Fitting a nanobody to an MliC family protein from Ahrensia kielensis

This site mixes greasy side chains with acidic and basic ones across several strands and loops. A binder has to cover the nonpolar patches while supplying partners for any polar groups it shields from water.

Target sequence: MINQLPKIAYTAAMLGVLAGCESIDQEPSNARQFAQTTSVKIYKYTCNEGIPLTLRFEETGGNSFVTWTHDGFSGARLPQVRSGSGSRYAANGYEIHSKGNSVYLNLRGIVDNCRR

Starting nanobody: QVQLVESGGGLVQAGGSLRLSCAASGFTSGDYIEHWYRQAPGKEREWVAAIYTGGGRTHYADSVKGRFTISRDNAKNTVYLQMNSLKPEDTAVYYCNVEYSYNPYNLDDYWGQGTQVTVSS

Modelled complex:
Amino acid sequence: MINQLPKIAYTAAMLGVLAGCESIDQEPSNARQFAQTTSVKIYKYTCNEGIPLTLRFEETGGNSFVTWTHDGFSGARLPQVRSGSGSRYAANGYEIHSKGNSVYLNLRGIVDNCRR
Amino acid sequence: QVQLVESGGGLVQAGGSLRLSCAASGFTSGDYIEHWYRQAPGKEREWVAAIYTGGGRTHYADSVKGRFTISRDNAKNTVYLQMNSLKPEDTAVYYCNVEYSYNPYNLDDYWGQGTQVTVSS
Repeated sequence: MINQLPKIAYTAAMLGVLAGCESIDQEPSNARQFAQTTSVKIYKYTCNEGIPLTLRFEETGGNSFVTWTHDGFSGARLPQVRSGSGSRYAANGYEIHSKGNSVYLNLRGIVDNCRR
Repeated sequence: QVQLVESGGGLVQAGGSLRLSCAASGFTSGDYIEHWYRQAPGKEREWVAAIYTGGGRTHYADSVKGRFTISRDNAKNTVYLQMNSLKPEDTAVYYCNVEYSYNPYNLDDYWGQGTQVTVSS
């Protein structure tokens, strides 16, 4: 049997604060891997010339992605890639680098800098 | 089915002007970004300019700022690239490219066939 996988998703939502997972005796953490979870955070920024940017950050199954809307155009979801600081998302000539309340973006040649 | 047709290329002397057109058809609804790219022989394709169809905001590569202007005629569904003060290094095949914001999880790219611009010294 998957000896481990399908037991946990039943109470995921409320443990974000307390579950520091020090309570090792209490809950087998393995079962959560069977159920894929998604968390989403949405932030709005103001860019150069007042251009609006919306970033939708998504965590799914241990992977991180961003979906973006810049000046009313929404593009494809970008996977997180390595960065030395902040969070960097890139694919196919798109790059979004979020650090604190600041975002750098390069959308296949369109460059902008945004703050919230 | 989306189709992009470029026109307006040709031979011009340095310092001259050309206007490229990209006529788009077959689009359903949605916003899109129209790009111009160019490719000289033996070089990688280079981004030149873009216009957002929604707000009309324009963007340019540093190499063409002040000389090229991208614009759109919404009634004709046509995007133009006005190229002034042309230099021999502007010689390339110019491509129209459209990215549309129909579905953020499934972005499609559309390209025209290209139009040749040749700038003689």

Numbering is sequential along each chain, without an antibody scheme. Every structure and outcome here is a computed prediction of the interface, and none is a laboratory measurement. Each candidate is compared with the parent sequence, the best design up to that point, and all mutations are in the binder.

The first candidate pairs D31Y in CDR1 with H59Q in CDR2 and is expected to hurt. Asp31 only grazes target Phe73, while His59 rests on target Ile110. The variant has no reliable pose, so neither added bulk nor lost packing can be singled out.

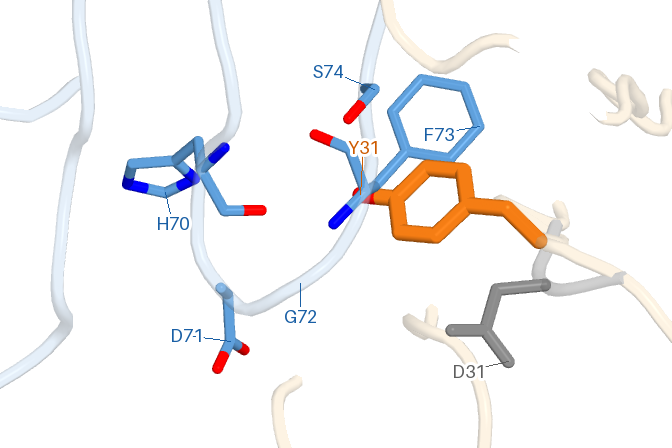
D31Y laid onto the parent pose near target Asp71 and Phe73, with the old side chain gray, the new one orange and target residues blue. Each close-up shows one of several predicted models, with close polar atoms joined by dashes; a bond that most other predictions lack is treated as absent in the text.

D31N with L107V in CDR3 is expected to make little difference. Asn31 stays at the fringe, and valine lies against target Ala76 as leucine does. Binder Ser101 loses its hydrogen bond to the target Ser74 backbone. The parent stays.

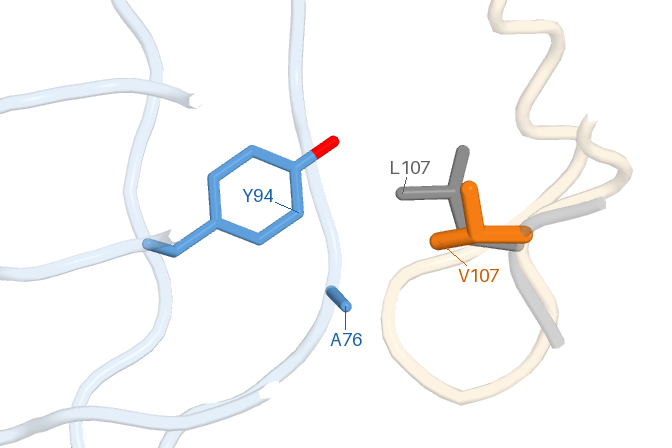
L107V near target Ala76 and Tyr94, with the old binder laid onto the new pose.

Two CDR3 mutations, S101M and P104Q, are expected to hurt. Ser101 touches target Phe73 and bonds to the target Ser74 backbone, while Pro104 skims the surface. Methionine lacks the hydroxyl and glutamine may loosen the loop, but no dependable pose emerges to check either idea.

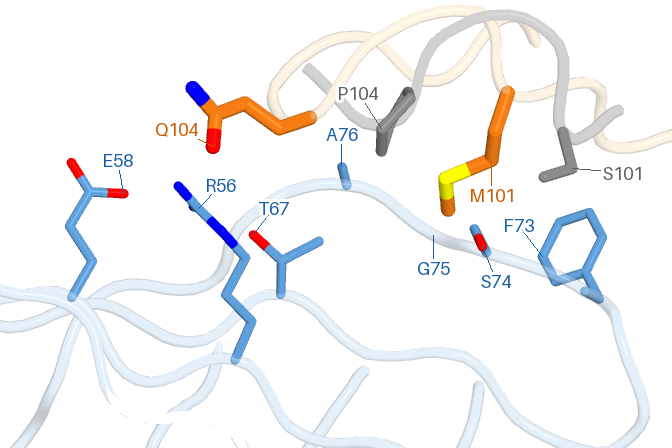
S101M and P104Q laid onto the parent pose near target Thr67, Phe73 and Ser74.

For P104I with L107T, the expected effect is neutral. Ile104 forms a backbone-to-backbone hydrogen bond with target Arg77, while the smaller, more polar Thr107 nearly lets go of target Ala76. The gain and loss may cancel, and neither mutation is kept.

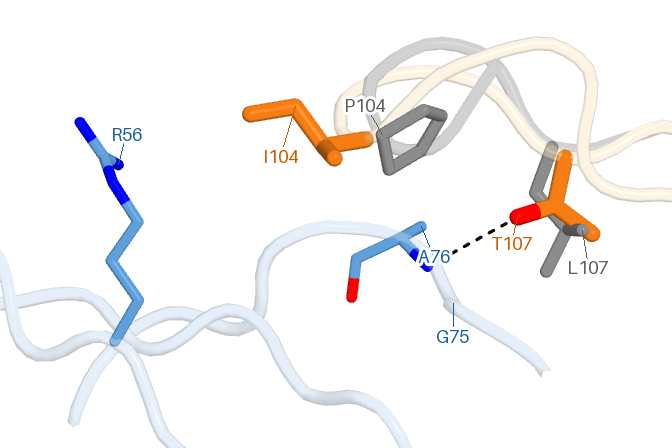
P104I and L107T near target Gly75 and Ala76, with the old binder laid onto the new pose.

Y32L in CDR1 with R57L in CDR2 is expected to hurt. Tyr32 hardly reaches target Phe73, but Arg57 forms salt bridges with target Glu49 and Asp71 and lies along Ile51. Losing that charge is a plausible cause, though the variant's pose is uncertain.

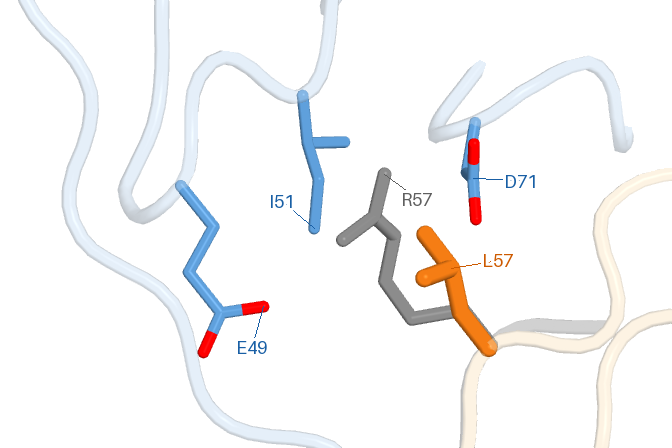
R57L laid onto the parent pose near target Glu49, Ile51 and Asp71.

The next candidate, T53I in CDR2 with D109Q in CDR3, is expected to help. Position 53 has no lasting target contact before or after. Gln109 replaces a salt bridge to target Arg108 with a hydrogen bond and packing, which its longer neutral side chain may favor. The pose shifts, and binder Glu99 gains contact with target Phe73. The credit cannot be divided, and both mutations enter the parent sequence.

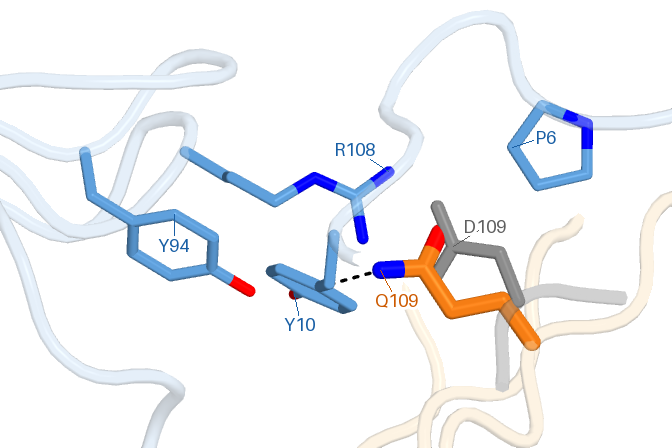
D109Q near target Tyr94 and Arg108, with the old binder laid onto the new pose.

A50T in CDR2 with L107F is expected to hurt badly. Ala50 sits against target Ile110, while binder Leu107 now has no stable contact. Either larger side chain could crowd the interface, but the model cannot place this variant with confidence.

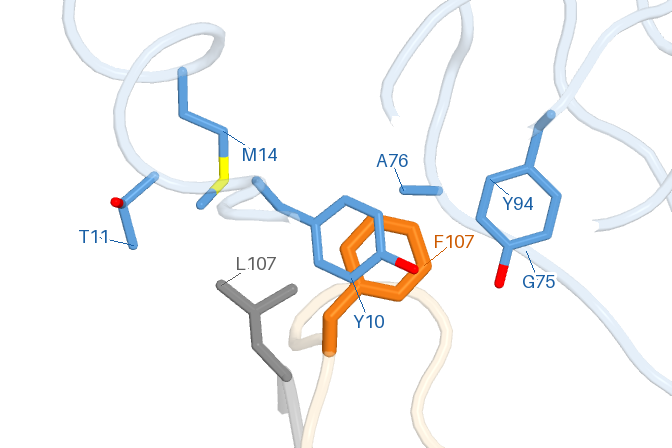
L107F laid onto the parent pose near target Gly75, Ala76 and Tyr94.

Combining Y102V in CDR3 with the reversal Q109D is expected to hurt. Tyr102 covers target Gly75 and Ala76 and shares a backbone hydrogen bond with Ser74, whereas valine holds no steady contact. Asp109 restores the salt bridge to target Arg108, the pose moves, and binder Glu99 packs against target Arg108 instead of Phe73. The recovered charge pair evidently does not offset the losses.

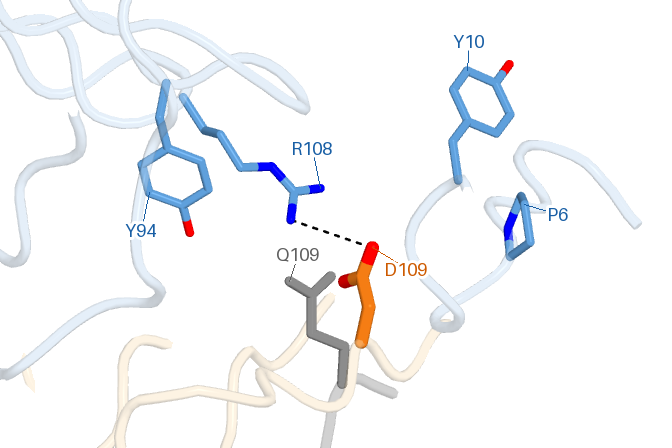
Q109D beside target Tyr94 and Arg108.

With E99Y and Y100K, both in CDR3, the candidate is expected to hurt. Glu99 touches target Phe73, hydrogen bonds to Tyr94 and pairs with Arg108, while binder Tyr100 only brushes target Phe73. Removing an acid and adding a base near that arginine may be unfavorable, although no trustworthy pose results.

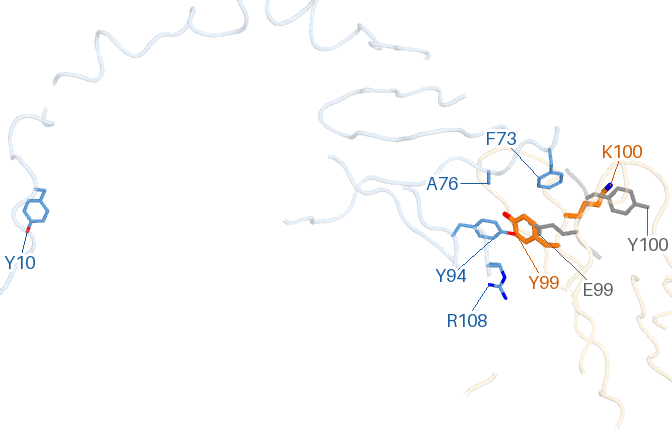
E99Y and Y100K near target Phe73, Tyr94 and Arg108.

G55T alone, in CDR2, is expected to help greatly. Glycine makes no persistent contact, whereas threonine hydrogen bonds to target Asp71 and packs against it as the pose adjusts. A short hydroxyl-bearing side chain appears well suited to this carboxylate. Thr55 joins the parent sequence.

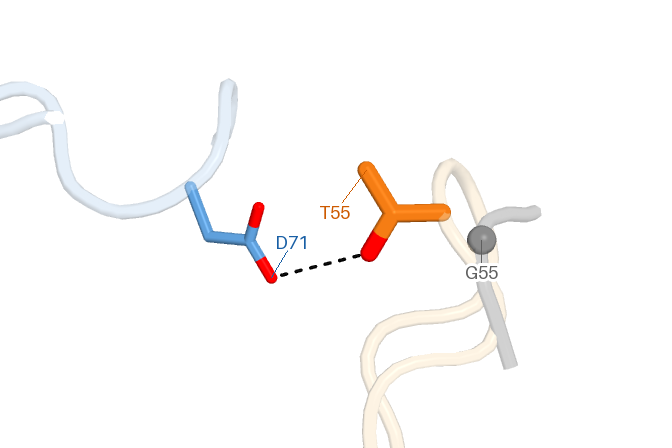
G55T beside target Asp71.

Y52S in CDR2 together with E99L is expected to hurt severely. Tyr52 hydrogen bonds to target His70 and packs against His70, Asp71, Phe73 and Ile110. Serine probably cannot fill that space, and Leu99 cannot keep glutamate's bond to target Tyr94. With no convincing pose, the two effects remain entangled.

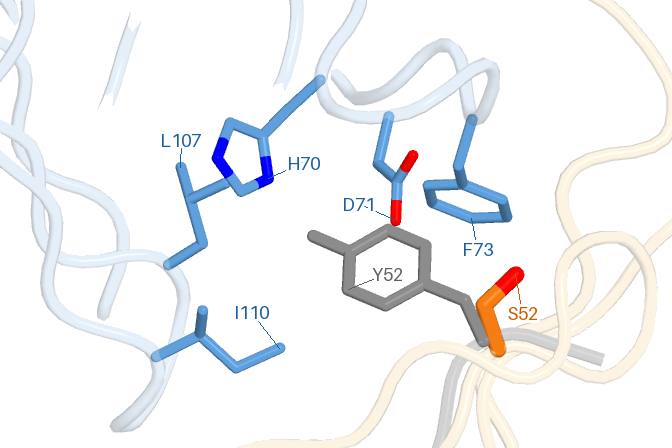
Y52S laid onto the parent pose near target His70, Asp71, Phe73 and Ile110.

R57I with Y105F in CDR3 is expected to hurt a great deal. Ile57 still touches target Asp71 but loses both salt bridges and the Ile51 contact. Phe105 reaches target Arg77, which tyrosine does not steadily do in this parent, while binder Ser101 loses its hold on target Phe73 and Ser74. Both candidates lacking Arg57 fare poorly, suggesting that the acidic patch needs its charge, though each carries a second mutation.

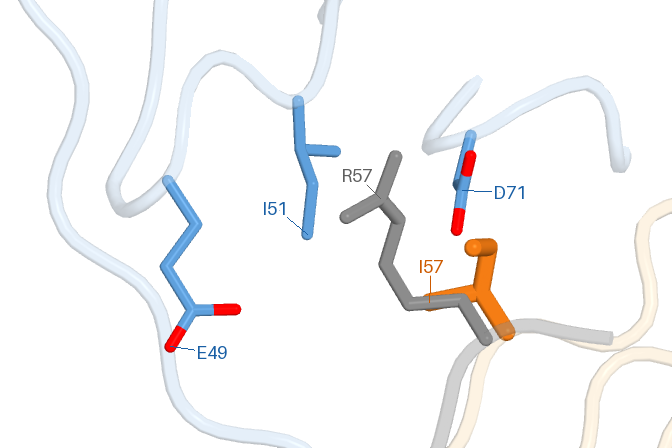
R57I beside target Glu49, Ile51 and Asp71.

Y32L and H35W, both in CDR1, are expected to leave matters about even. Leu32 remains marginal. Tryptophan extends histidine's contact with target Ile110 to Leu107 and Arg108, and binder Asn97 and Tyr102 gain hydrogen bonds, but binder Ile33 loses target Ile110. The added contacts bring no clear benefit, so the parent stays. This tolerance of Y32L also points toward R57L as the earlier liability.

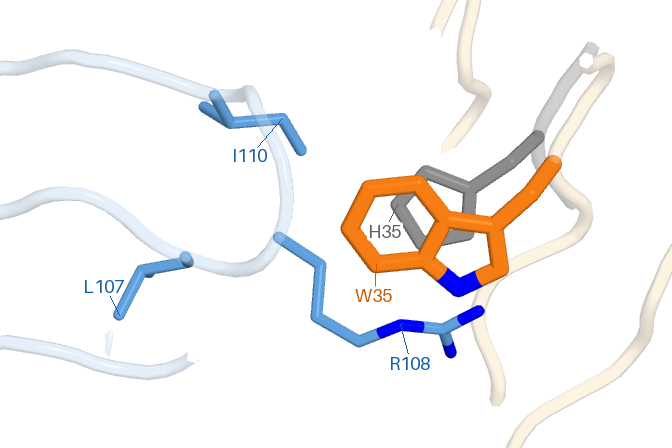
H35W beside target Leu107, Arg108 and Ile110.

Y52F by itself is expected to hurt. The ring still packs against target Asp71, Phe73 and Ile110, but the hydrogen bond and packing with His70 disappear and the pose shifts. Only the hydroxyl is removed, so it seems to help anchor this ring.

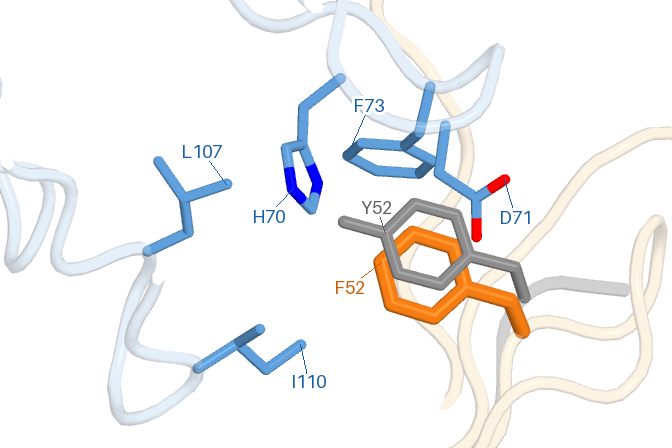
Y52F beside target His70, Asp71, Phe73 and Ile110.

The CDR3 pair N106R and L107V is expected to help. Position 106 makes no lasting contact either way, but Val107 settles against target Gly75 and Ala76, where leucine has no steady hold. Binder Asn97 gains a hydrogen bond to target Arg108, binder Glu99 packs against target Tyr94, and binder Pro104 meets target Thr67. The loop may seat better, but L107V appeared earlier in a neutral pair, so valine cannot take sole credit. Both mutations are carried forward.

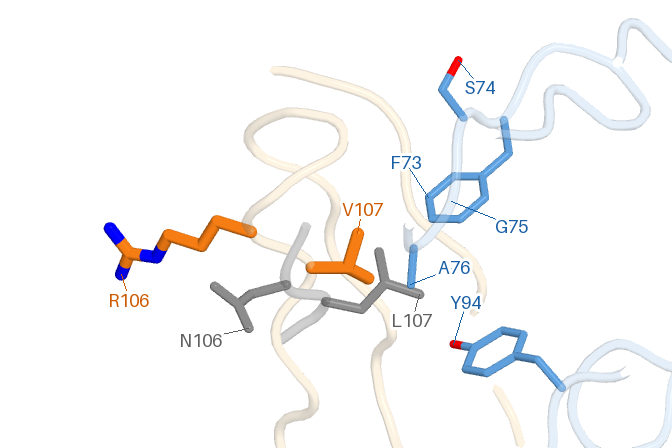
L107V and N106R near target Gly75, Ala76 and Tyr94.

Y52R alone is expected to hurt. Arginine bonds to the target Asp71 backbone and touches Gly72 and Phe73, but gives up tyrosine's contacts with His70 and Ile110. Binder Thr55 also stops packing against target Asp71, and binder Gln109 loses its bond to target Tyr94. A flexible cation appears a poor substitute for a ring bearing a hydroxyl.

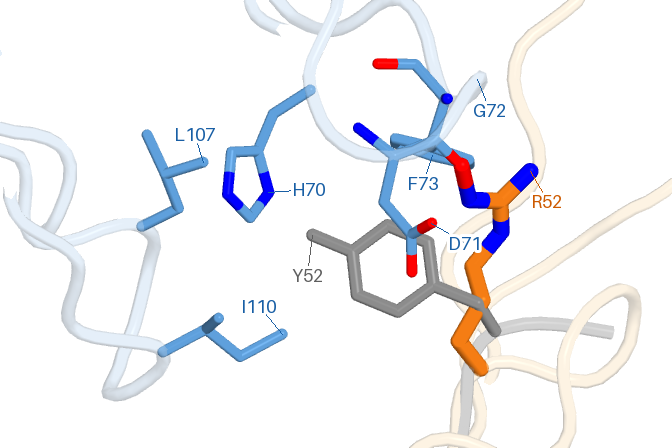
Y52R beside target His70, Asp71, Phe73 and Ile110.

The best design overall carries T53I, G55T, N106R, L107V and D109Q. It is predicted to be far better than the starting nanobody, with a confidently modelled interface.

Final sequence: QVQLVESGGGLVQAGGSLRLSCAASGFTSGDYIEHWYRQAPGKEREWVAAIYIGTGRTHYADSVKGRFTISRDNAKNTVYLQMNSLKPEDTAVYYCNVEYSYNPYRVDQYWGQGTQVTVSS

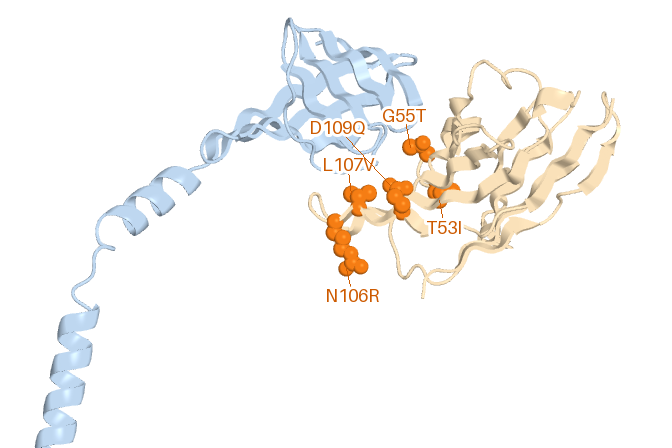
The whole final complex, with the target pale blue, the binder pale orange and side chains that differ from the start as orange spheres.

The predictions favor a CDR2 built around target His70 and Asp71, with tyrosine at binder position 52, threonine at 55 and arginine at 57, which also reaches target Glu49. Single mutations support the first two, while the case for arginine rests on paired ones. Target Ile110 is covered by binder His35, Trp47, Ala50, Tyr52 and His59, and target Phe73 by binder Ile33, Tyr52, Glu99 and Ser101. Target Arg108 is met by an acid at binder position 99 and by the neutral polar groups of binder Tyr37, Asn97 and Gln109. A compact valine at binder position 107 appears to suit target Gly75 and Ala76.

The predictions discourage removing the hydroxyl or ring of binder Tyr52 and, less directly, putting nonpolar residues at binder positions 57 or 99, enlarging Ala50 or Ser101, or shrinking Tyr102. An extra contact or salt bridge does not by itself signal better predicted binding.